Designing a minibinder against bacterial Cys-tRNA(Pro)/Cys-tRNA(Cys) deacylase

The target is a bacterial Cys-tRNA(Pro)/Cys-tRNA(Cys) deacylase, an editing enzyme that removes cysteine from charged tRNA. The site spans a short helical stretch and the end of the chain, with hydrophobic side chains set among acidic ones.

Target sequence: MPPKKTNAARLLDELGIGYELHEAPYDEADLSATAMARSLGVPVEEVFKTLVVRGDKTGVLEVCVPGAAELNLKELAAVSGNKHVEMVPLKEVQPLTGYIRGGCSPLAGKKHYPVFVDESAILHERIYVSAGHRGVQLRLAPDDLLRAVEGTYAAIARY

Starting binder, 86 residues: MKTAKEELQEIMLELYPLMRRNGISPSLLLKGYREMVALKVEDPAEEMKELKAMFEGASEEEKEKAAKKLERLAKAYEKFKEEKKQ

Predicted starting complex, target first:
């Protein structure tokens, strides 16, 4: 039985963007993108986690990086026009985005923020991003994700 | 088994982290990948030469790794072009 559509999936429908919606088991003790990749049975390089960041000049940004990678804060600051960026405290994520930990989507949040996607996404025909609910993933072309969020590719992941 | 396009992708996934750990911007590599998939690269040997030159400041070991992967990339691209003709 297919998972119920989320607000992120409905946004893609409105934009005429193709996607797949996948549901997989999750463990609240391990909400990492690596765990999600294992549960989906897909390479971790194809699963992108969405992180919420605050820049000193821009305010809040959203970034998508491969699940096994870390965000490079200096590189993000440089490409986003900030002198300093910092991770938003976890307790602030839901008030800022409307999404809970392990379910943060770059799509259809409470407010639109600038989105940066790690350039490695270009190497995949399709990537996975959260659909906005724990255990529910959207699979779509990275260029289509960029179009949907009006985002920017950048080299922002550290391996 | 693997298509030529899948081979291109696999080699790119090896080159990307190699560039990043040597402080080399991967943007030219990624642009080259898009051009290869679109069959817009006329002279892959020239493209590989340009990418190889980006490793001039790397250790001899890292240069050797890059050279081998770039040679594989050029061969995979020629195979990809041939598959698309037929």
């Amino acid at each position: 039985m297919p998972p119920k559509k989320t607000n992120a999936a409905r946004l893609l429908d409105e934009l005429g963007i193709g996607y797949e919606l996948h549901e997989a088991p999750y463990d609240e003790a391990d909400l990492s993108a690596t765990a999600m990749a294992r549960s989906l049975g897909v390479p971790v390089e194809e699963v992108f986690k969405t992180l919420v960041v605050r820049g000193d000049k821009t305010g809040v940004l959203e970034v998508c990086v491969p699940g096994a990678a870390e965000l490079n804060l200096k590189e993000l600051a440089a490409v986003s026009g900030n002198k300093h960026v910092e991770m938003v405290p976890l307790k602030e994520v839901q008030p800022l985005t409307g999404y809970i930990r392990g379910g943060c989507s770059p799509l259809a949040g409470k407010k639109h923020y600038p989105v940066f996607v790690d350039e490695s996404a270009i190497l995949h025909e399709r990537i996975y991003v959260s659909a906005g609910h724990r255990g529910v993933q959207l699979r779509l072309a990275p260029d289509d994700l960029l179009r949907a969020v009006e985002g920017t590719y950048a080299a922002i992941a550290r391996y | 088994m693997k298509t030529a396009k899948e081979e291109l992708q696999e080699i790119m996934l090896e080159l990307y982290p190699l560039m990043r750990r040597n402080g080399i911007s991967p943007s030219l590599l990624l642009k080259g990948y898009r051009e290869m998939v679109a069959l817009k690269v006329e002279d892959p040997a020239e493209e590989m030469k340009e990418l190889k030159a980006m490793f001039e400041g790397a250790s001899e070991e890292e240069k050797e790794k890059a050279a081998k992967k770039l040679e594989r990339l050029a061969k995979a691209y020629e195979k990809f072009k041939e598959e698309k003709k037929q």

All structures here are computed, and every verdict on binding comes from scoring a modelled interface, with nothing measured.

At the start, binder Met12, Leu13 and Tyr16 on helix 1 and Leu30 and Tyr33 on helix 2 gather around target Leu123. Binder Lys5, Arg20 and Arg34 form salt bridges with target Glu125, Glu75 and Asp143, respectively. Each design makes a swap in the current lead, the best binder so far, and is compared with it.

Pro17Ile replaces a helix 1 proline that has no stable contact with the target. The swap is predicted to improve binding greatly, and this design becomes the current lead. Ile17 rests against target Tyr159, binder Leu13 reaches target Glu45, and binder Tyr16 gains packing and a hydrogen bond with target Glu119. Binder Gln9, Leu13 and Pro26 lose contacts with target Leu123, His124 and Ala155, respectively. Isoleucine probably both adds hydrophobic surface and makes the helix more regular.

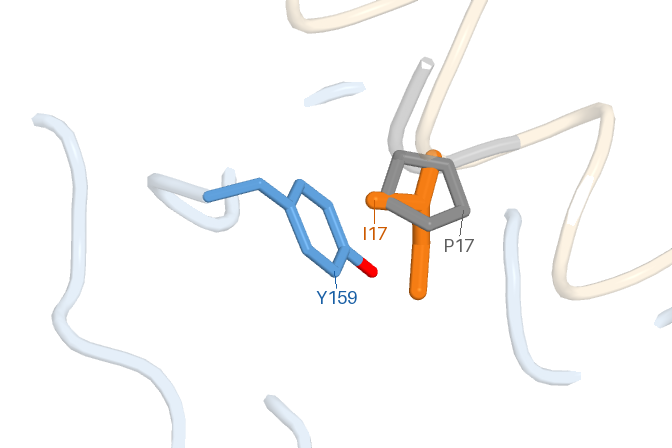
Pro17Ile beside target Tyr159, with the old side chain gray, the new one orange and the target blue. Each close-up shows one of several predicted models, with close polar atoms joined by dashes; the text goes by what most predictions agree on, which may be fewer bonds.

Leu30Lys changes a helix 2 leucine lying against target Glu119, Ile122 and Leu123. The design is far inferior by the score. It cannot be placed reliably on the target, so its contacts are unknown. Burying a charge against hydrophobic side chains may cost more than the nearby glutamate repays.

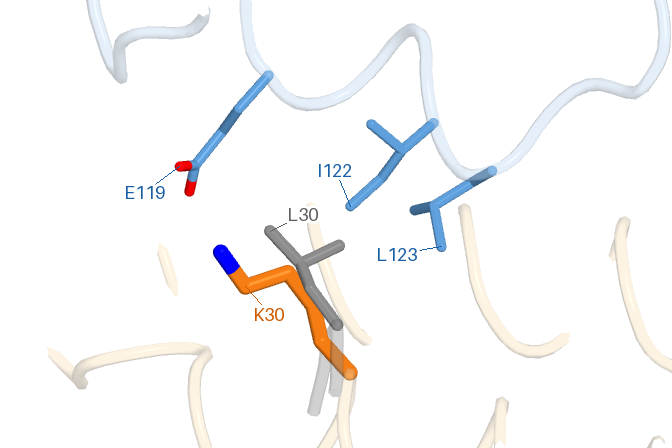
Leu30Lys with target Glu119, Ile122 and Leu123.

Ile17Arg puts a long, positive side chain where isoleucine meets target Tyr159. This is predicted to be very harmful. Arg17 finds no lasting partner, and binder Tyr16 and Arg20 also lose their packing with that tyrosine. The spot appears to need nonpolar contact despite the acidic surroundings.

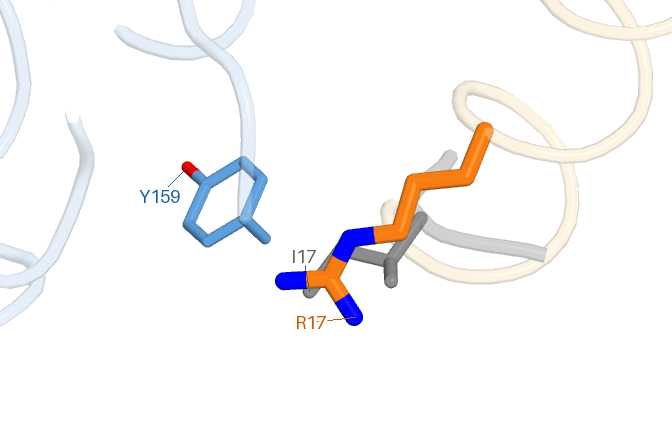
Ile17Arg with target Tyr159.

Ile17Phe offers target Tyr159 an aromatic neighbor in place of isoleucine. It is predicted to impair binding severely. Phe17 still touches the tyrosine, but the hydrogen bond from binder Tyr16 to target Glu119 disappears. The bulky ring may fit poorly enough to shift nearby residues.

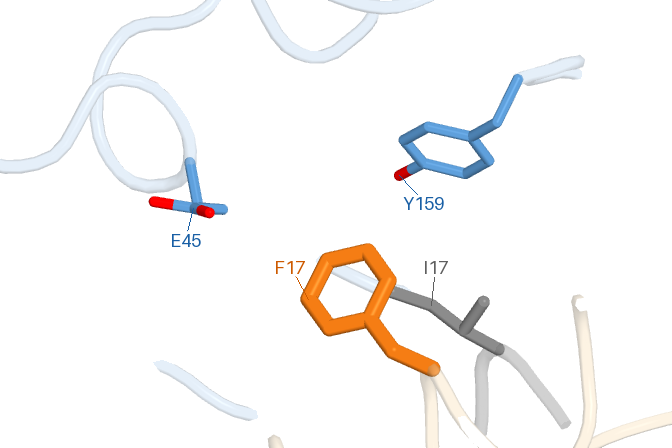
Ile17Phe with target Glu45 and Tyr159.

Leu51Ile alters a helix 3 residue that sits away from the target. The swap is predicted to be harmless but brings no clear gain, and it is not kept. Ile51 also stays out of the interface, which likely explains why so little changes.

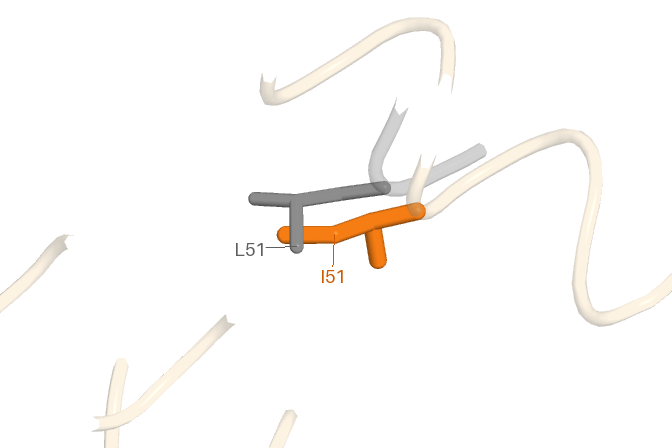
Leu51Ile, with no target residue close enough to draw.

Gln9Glu adds a negative charge on helix 1, where glutamine only grazes target Leu123, His124 and Glu125. The design is about level by the score, and the current lead stands. Glu9 lies near the like charge of target Glu125, but any repulsion seems to matter little at this loose contact.

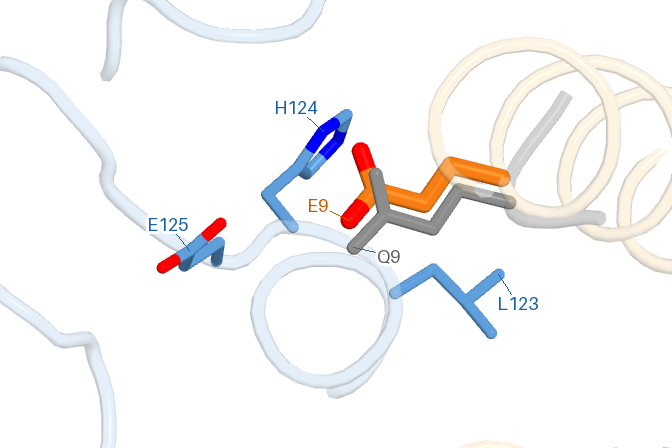
Gln9Glu with target Leu123, His124 and Glu125.

Leu13Phe enlarges a helix 1 residue that touches target Glu45 and Leu123. The result is inferior by the score. Phe13 keeps both partners, while binder Tyr16 loses its hydrogen bond to target Glu119. The extra bulk may disturb the local fit without reaching anything new.

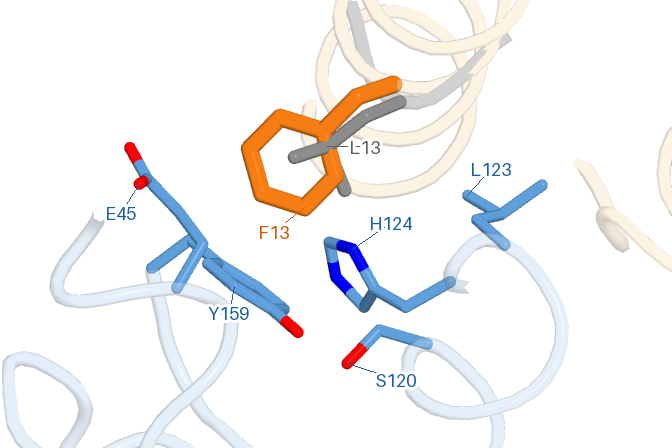
Leu13Phe among target Glu45, Ser120, Leu123, His124 and Tyr159.

Ile17Met trades the branched side chain against target Tyr159 for a flexible, unbranched one. It is predicted to be harmful. Met17 preserves the contact, though the bond between binder Tyr16 and target Glu119 again breaks. Methionine costs less than phenylalanine or arginine, perhaps because it is nonpolar and can adapt to a space that isoleucine fills better.

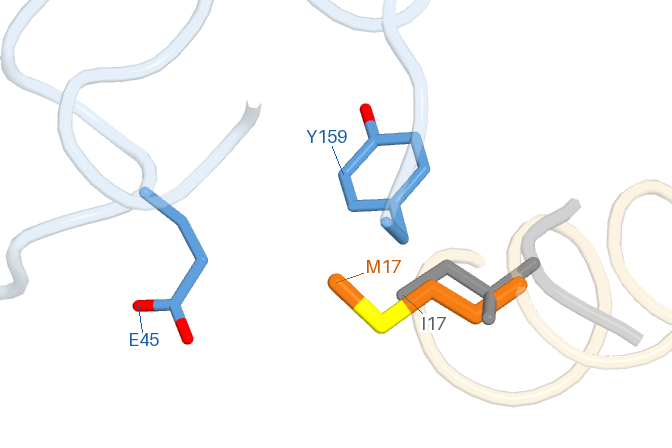
Ile17Met with target Glu45 and Tyr159.

Tyr16His changes the helix 1 ring that spans target Glu119, Ser120, Leu123 and Tyr159 and hydrogen-bonds to the glutamate. The swap is predicted to impair binding greatly. His16 only brushes target Glu119, Ser120 and Leu123, and binder Arg34 loses its salt bridge to target Asp143. The smaller, more polar ring probably cannot cover this surface.

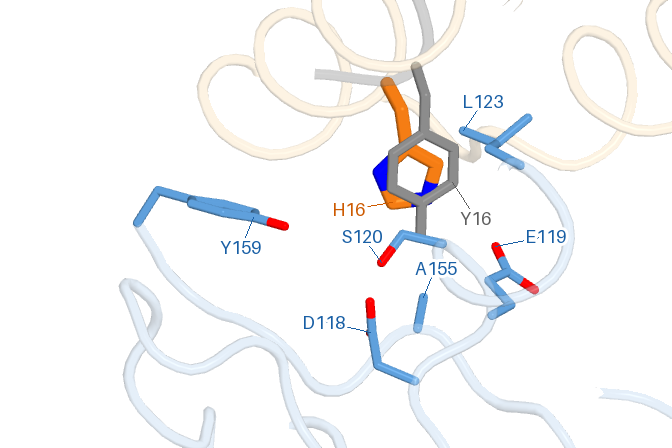
Tyr16His with target residues including Glu119, Ser120, Leu123 and Tyr159.

Tyr16Leu replaces the same broadly packed tyrosine with an aliphatic side chain. This design is far inferior by the score. Leu16 touches target Ser120, Leu123 and Tyr159 but no longer Glu119, while binder Gln9 gains contact with target Leu123. Hydrophobicity alone seems a poor substitute for tyrosine's reach and flat ring.

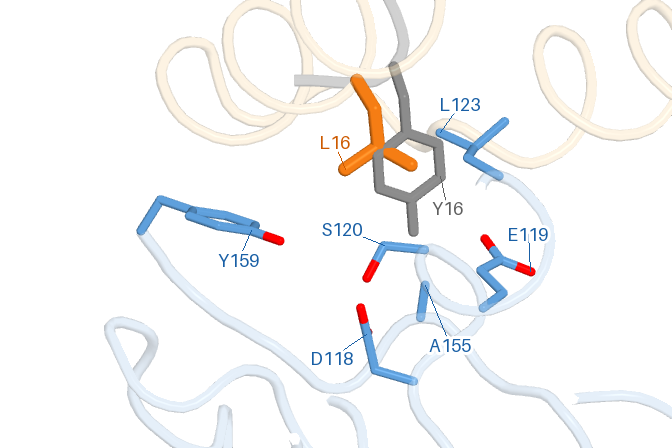
Tyr16Leu with target residues including Glu119, Ser120, Leu123 and Tyr159.

Met12Ile introduces branching at a helix 1 position that leans on target Leu123. It is predicted to be very harmful. Ile12 retains that contact, and binder Tyr16 loses its hydrogen bond to target Glu119. Methionine's length and flexibility may matter, though the contacts do not explain so large a drop.

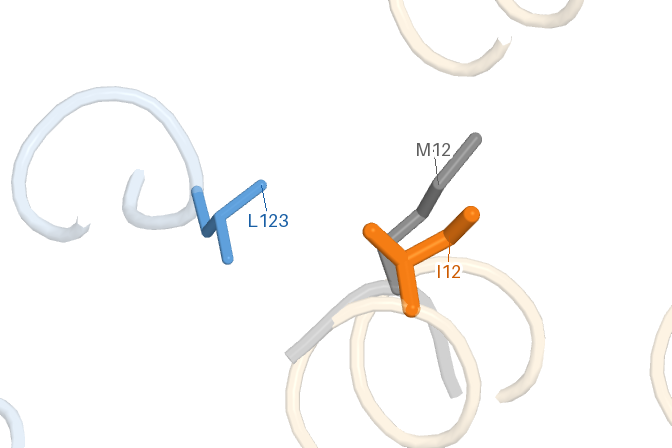
Met12Ile with target Leu123.

Leu13Pro replaces the helix 1 leucine resting on target Glu45 and Leu123. The swap is predicted to impair binding sharply. Pro13 hardly reaches target Leu123, and binder Tyr33 parts from target Ile122, although binder Lys5 adds packing against target Glu125. Proline lacks a backbone hydrogen-bond donor and probably distorts the helix as well as shrinking the contact.

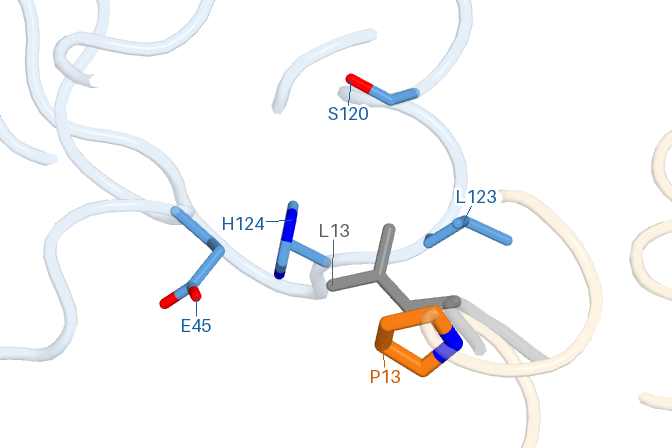
Leu13Pro with target Glu45, Ser120, Leu123 and His124.

Ile17His places a polar ring where isoleucine touches target Tyr159. By the score, the design is greatly inferior. His17 instead packs against target Glu45 and hydrogen-bonds to it, while binder Lys5 loses its salt bridge to target Glu125 and binder Tyr16 its hydrogen bond to target Glu119. The new polar contact apparently cannot replace the nonpolar fit.

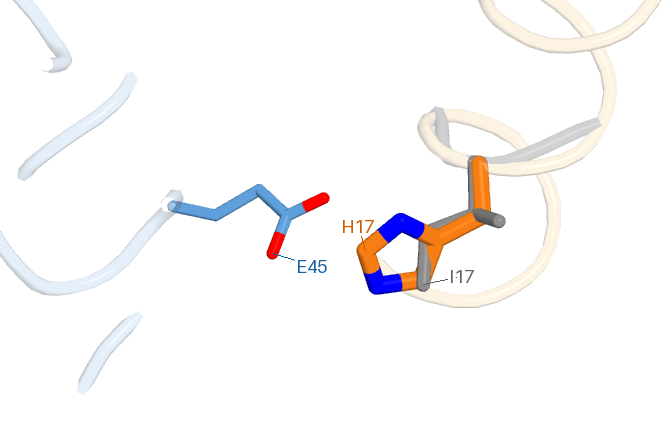
Ile17His with target Glu45, the old binder overlaid on the new pose.

Leu30Ile moves the branch point of the helix 2 side chain against target Glu119, Ile122 and Leu123. The swap is predicted to be helpful, making Pro17Ile + Leu30Ile the current lead. Ile30 holds target Ile122 and Leu123 but not Glu119. Binder Leu13 leaves target Leu123, and binder Tyr16 loses its hydrogen bond to target Glu119. These losses do not explain the gain, though isoleucine's shape may suit the patch. They also suggest that losing this hydrogen bond is not enough to explain the earlier setbacks.

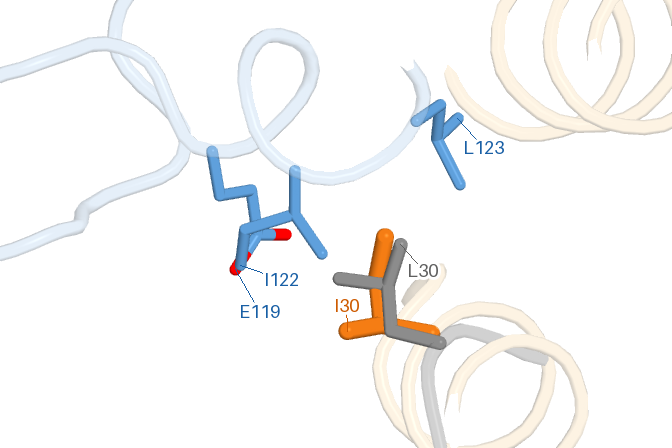
Leu30Ile with target Glu119, Ile122 and Leu123.

Lys84Met removes a charge on helix 4, at a position clear of the target. The design is superior by the score, so Pro17Ile + Leu30Ile + Lys84Met becomes the current lead. Met84 also stays off the target, while binder Ile30 gains contact with target Glu119. The effect is presumably indirect, and its cause is unclear.

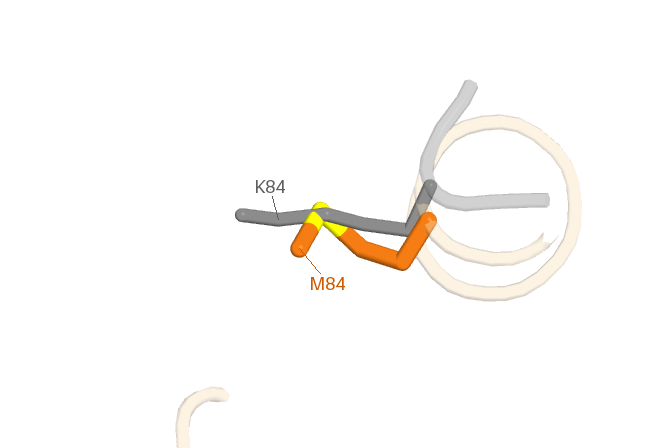
Lys84Met, with no target residue near enough to show.

Tyr16Leu is now made in this lead, where the tyrosine covers target Glu119, Ser120, Leu123 and Tyr159 without the hydrogen bond. It is predicted to be highly harmful. Leu16 keeps only target Ser120 and Leu123. Binder Gln9, Arg20 and Arg34 also lose their polar links to target Glu125, Glu75 and Asp143, suggesting that the ring's packing helps seat the whole binder.

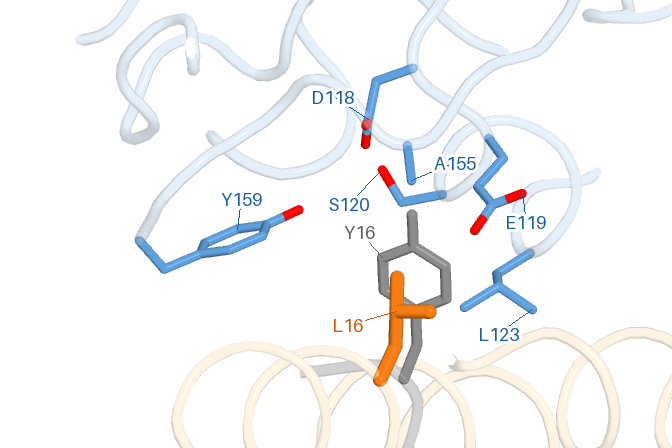
Tyr16Leu amid target residues including Glu119, Ser120, Leu123 and Tyr159.

Lys5Arg keeps the positive charge of a helix 1 residue that forms a salt bridge with target Glu125. The swap is predicted to impair binding. Arg5 touches the glutamate without the salt bridge, and binder Gln9 loses its hydrogen bond there. Binder Met12 and Ile30 come away from target Leu123, although binder Tyr16 regains its bond to target Glu119. The larger charged group probably has a less suitable geometry.

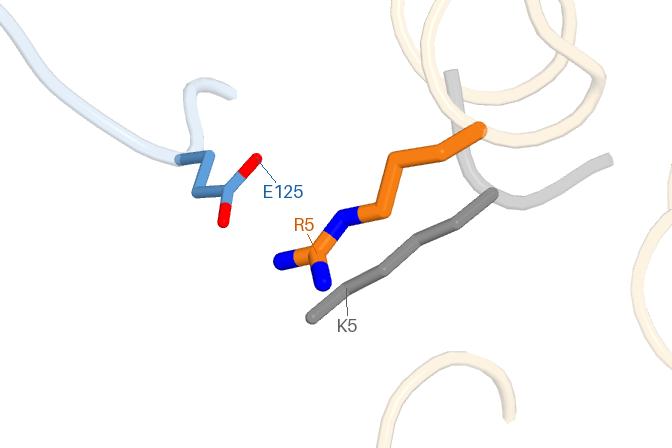
Lys5Arg with target Glu125.

The best design overall is Pro17Ile + Leu30Ile + Lys84Met, which is far superior to the start by the score and has a confidently predicted interface.

Final sequence: MKTAKEELQEIMLELYILMRRNGISPSLLIKGYREMVALKVEDPAEEMKELKAMFEGASEEEKEKAAKKLERLAKAYEKFKEEMKQ

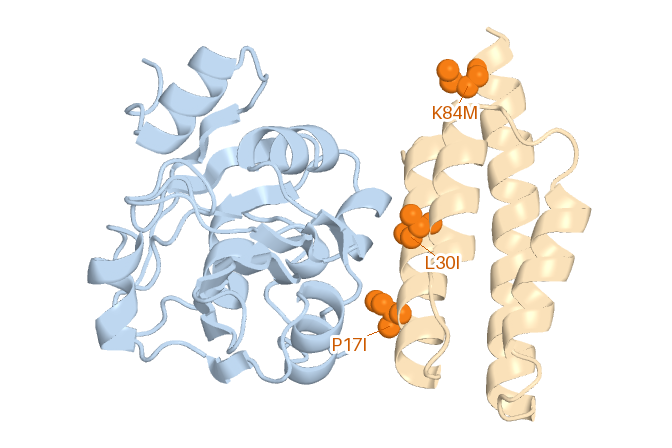
The final complex, with the target pale blue, the binder pale orange and the side chains that differ from the start as orange spheres.

The predictions favor a binder that closely covers target Ile122, Leu123 and Tyr159. On binder helix 1, that means flexible Met12, medium-sized Leu13, the broad ring of Tyr16 and compact, nonpolar Ile17. On helix 2, Ile30 is preferred to leucine and shares its patch with Tyr33. Around this core, binder Lys5, Arg20 and Arg34 pair with target Glu125, Glu75 and Asp143. Lysine is favored over arginine at position 5, while binder Arg20, Tyr33 and Arg34 are supported by their contacts alone. Binder Met84 helps for reasons the interface leaves unclear, and Gln9Glu and Leu51Ile are tolerated. The predictions argue against proline at binder positions 13 and 17, bulky rings at either, smaller replacements for Tyr16, isoleucine at 12, and a positive charge at 17 or 30, even on so acidic a site.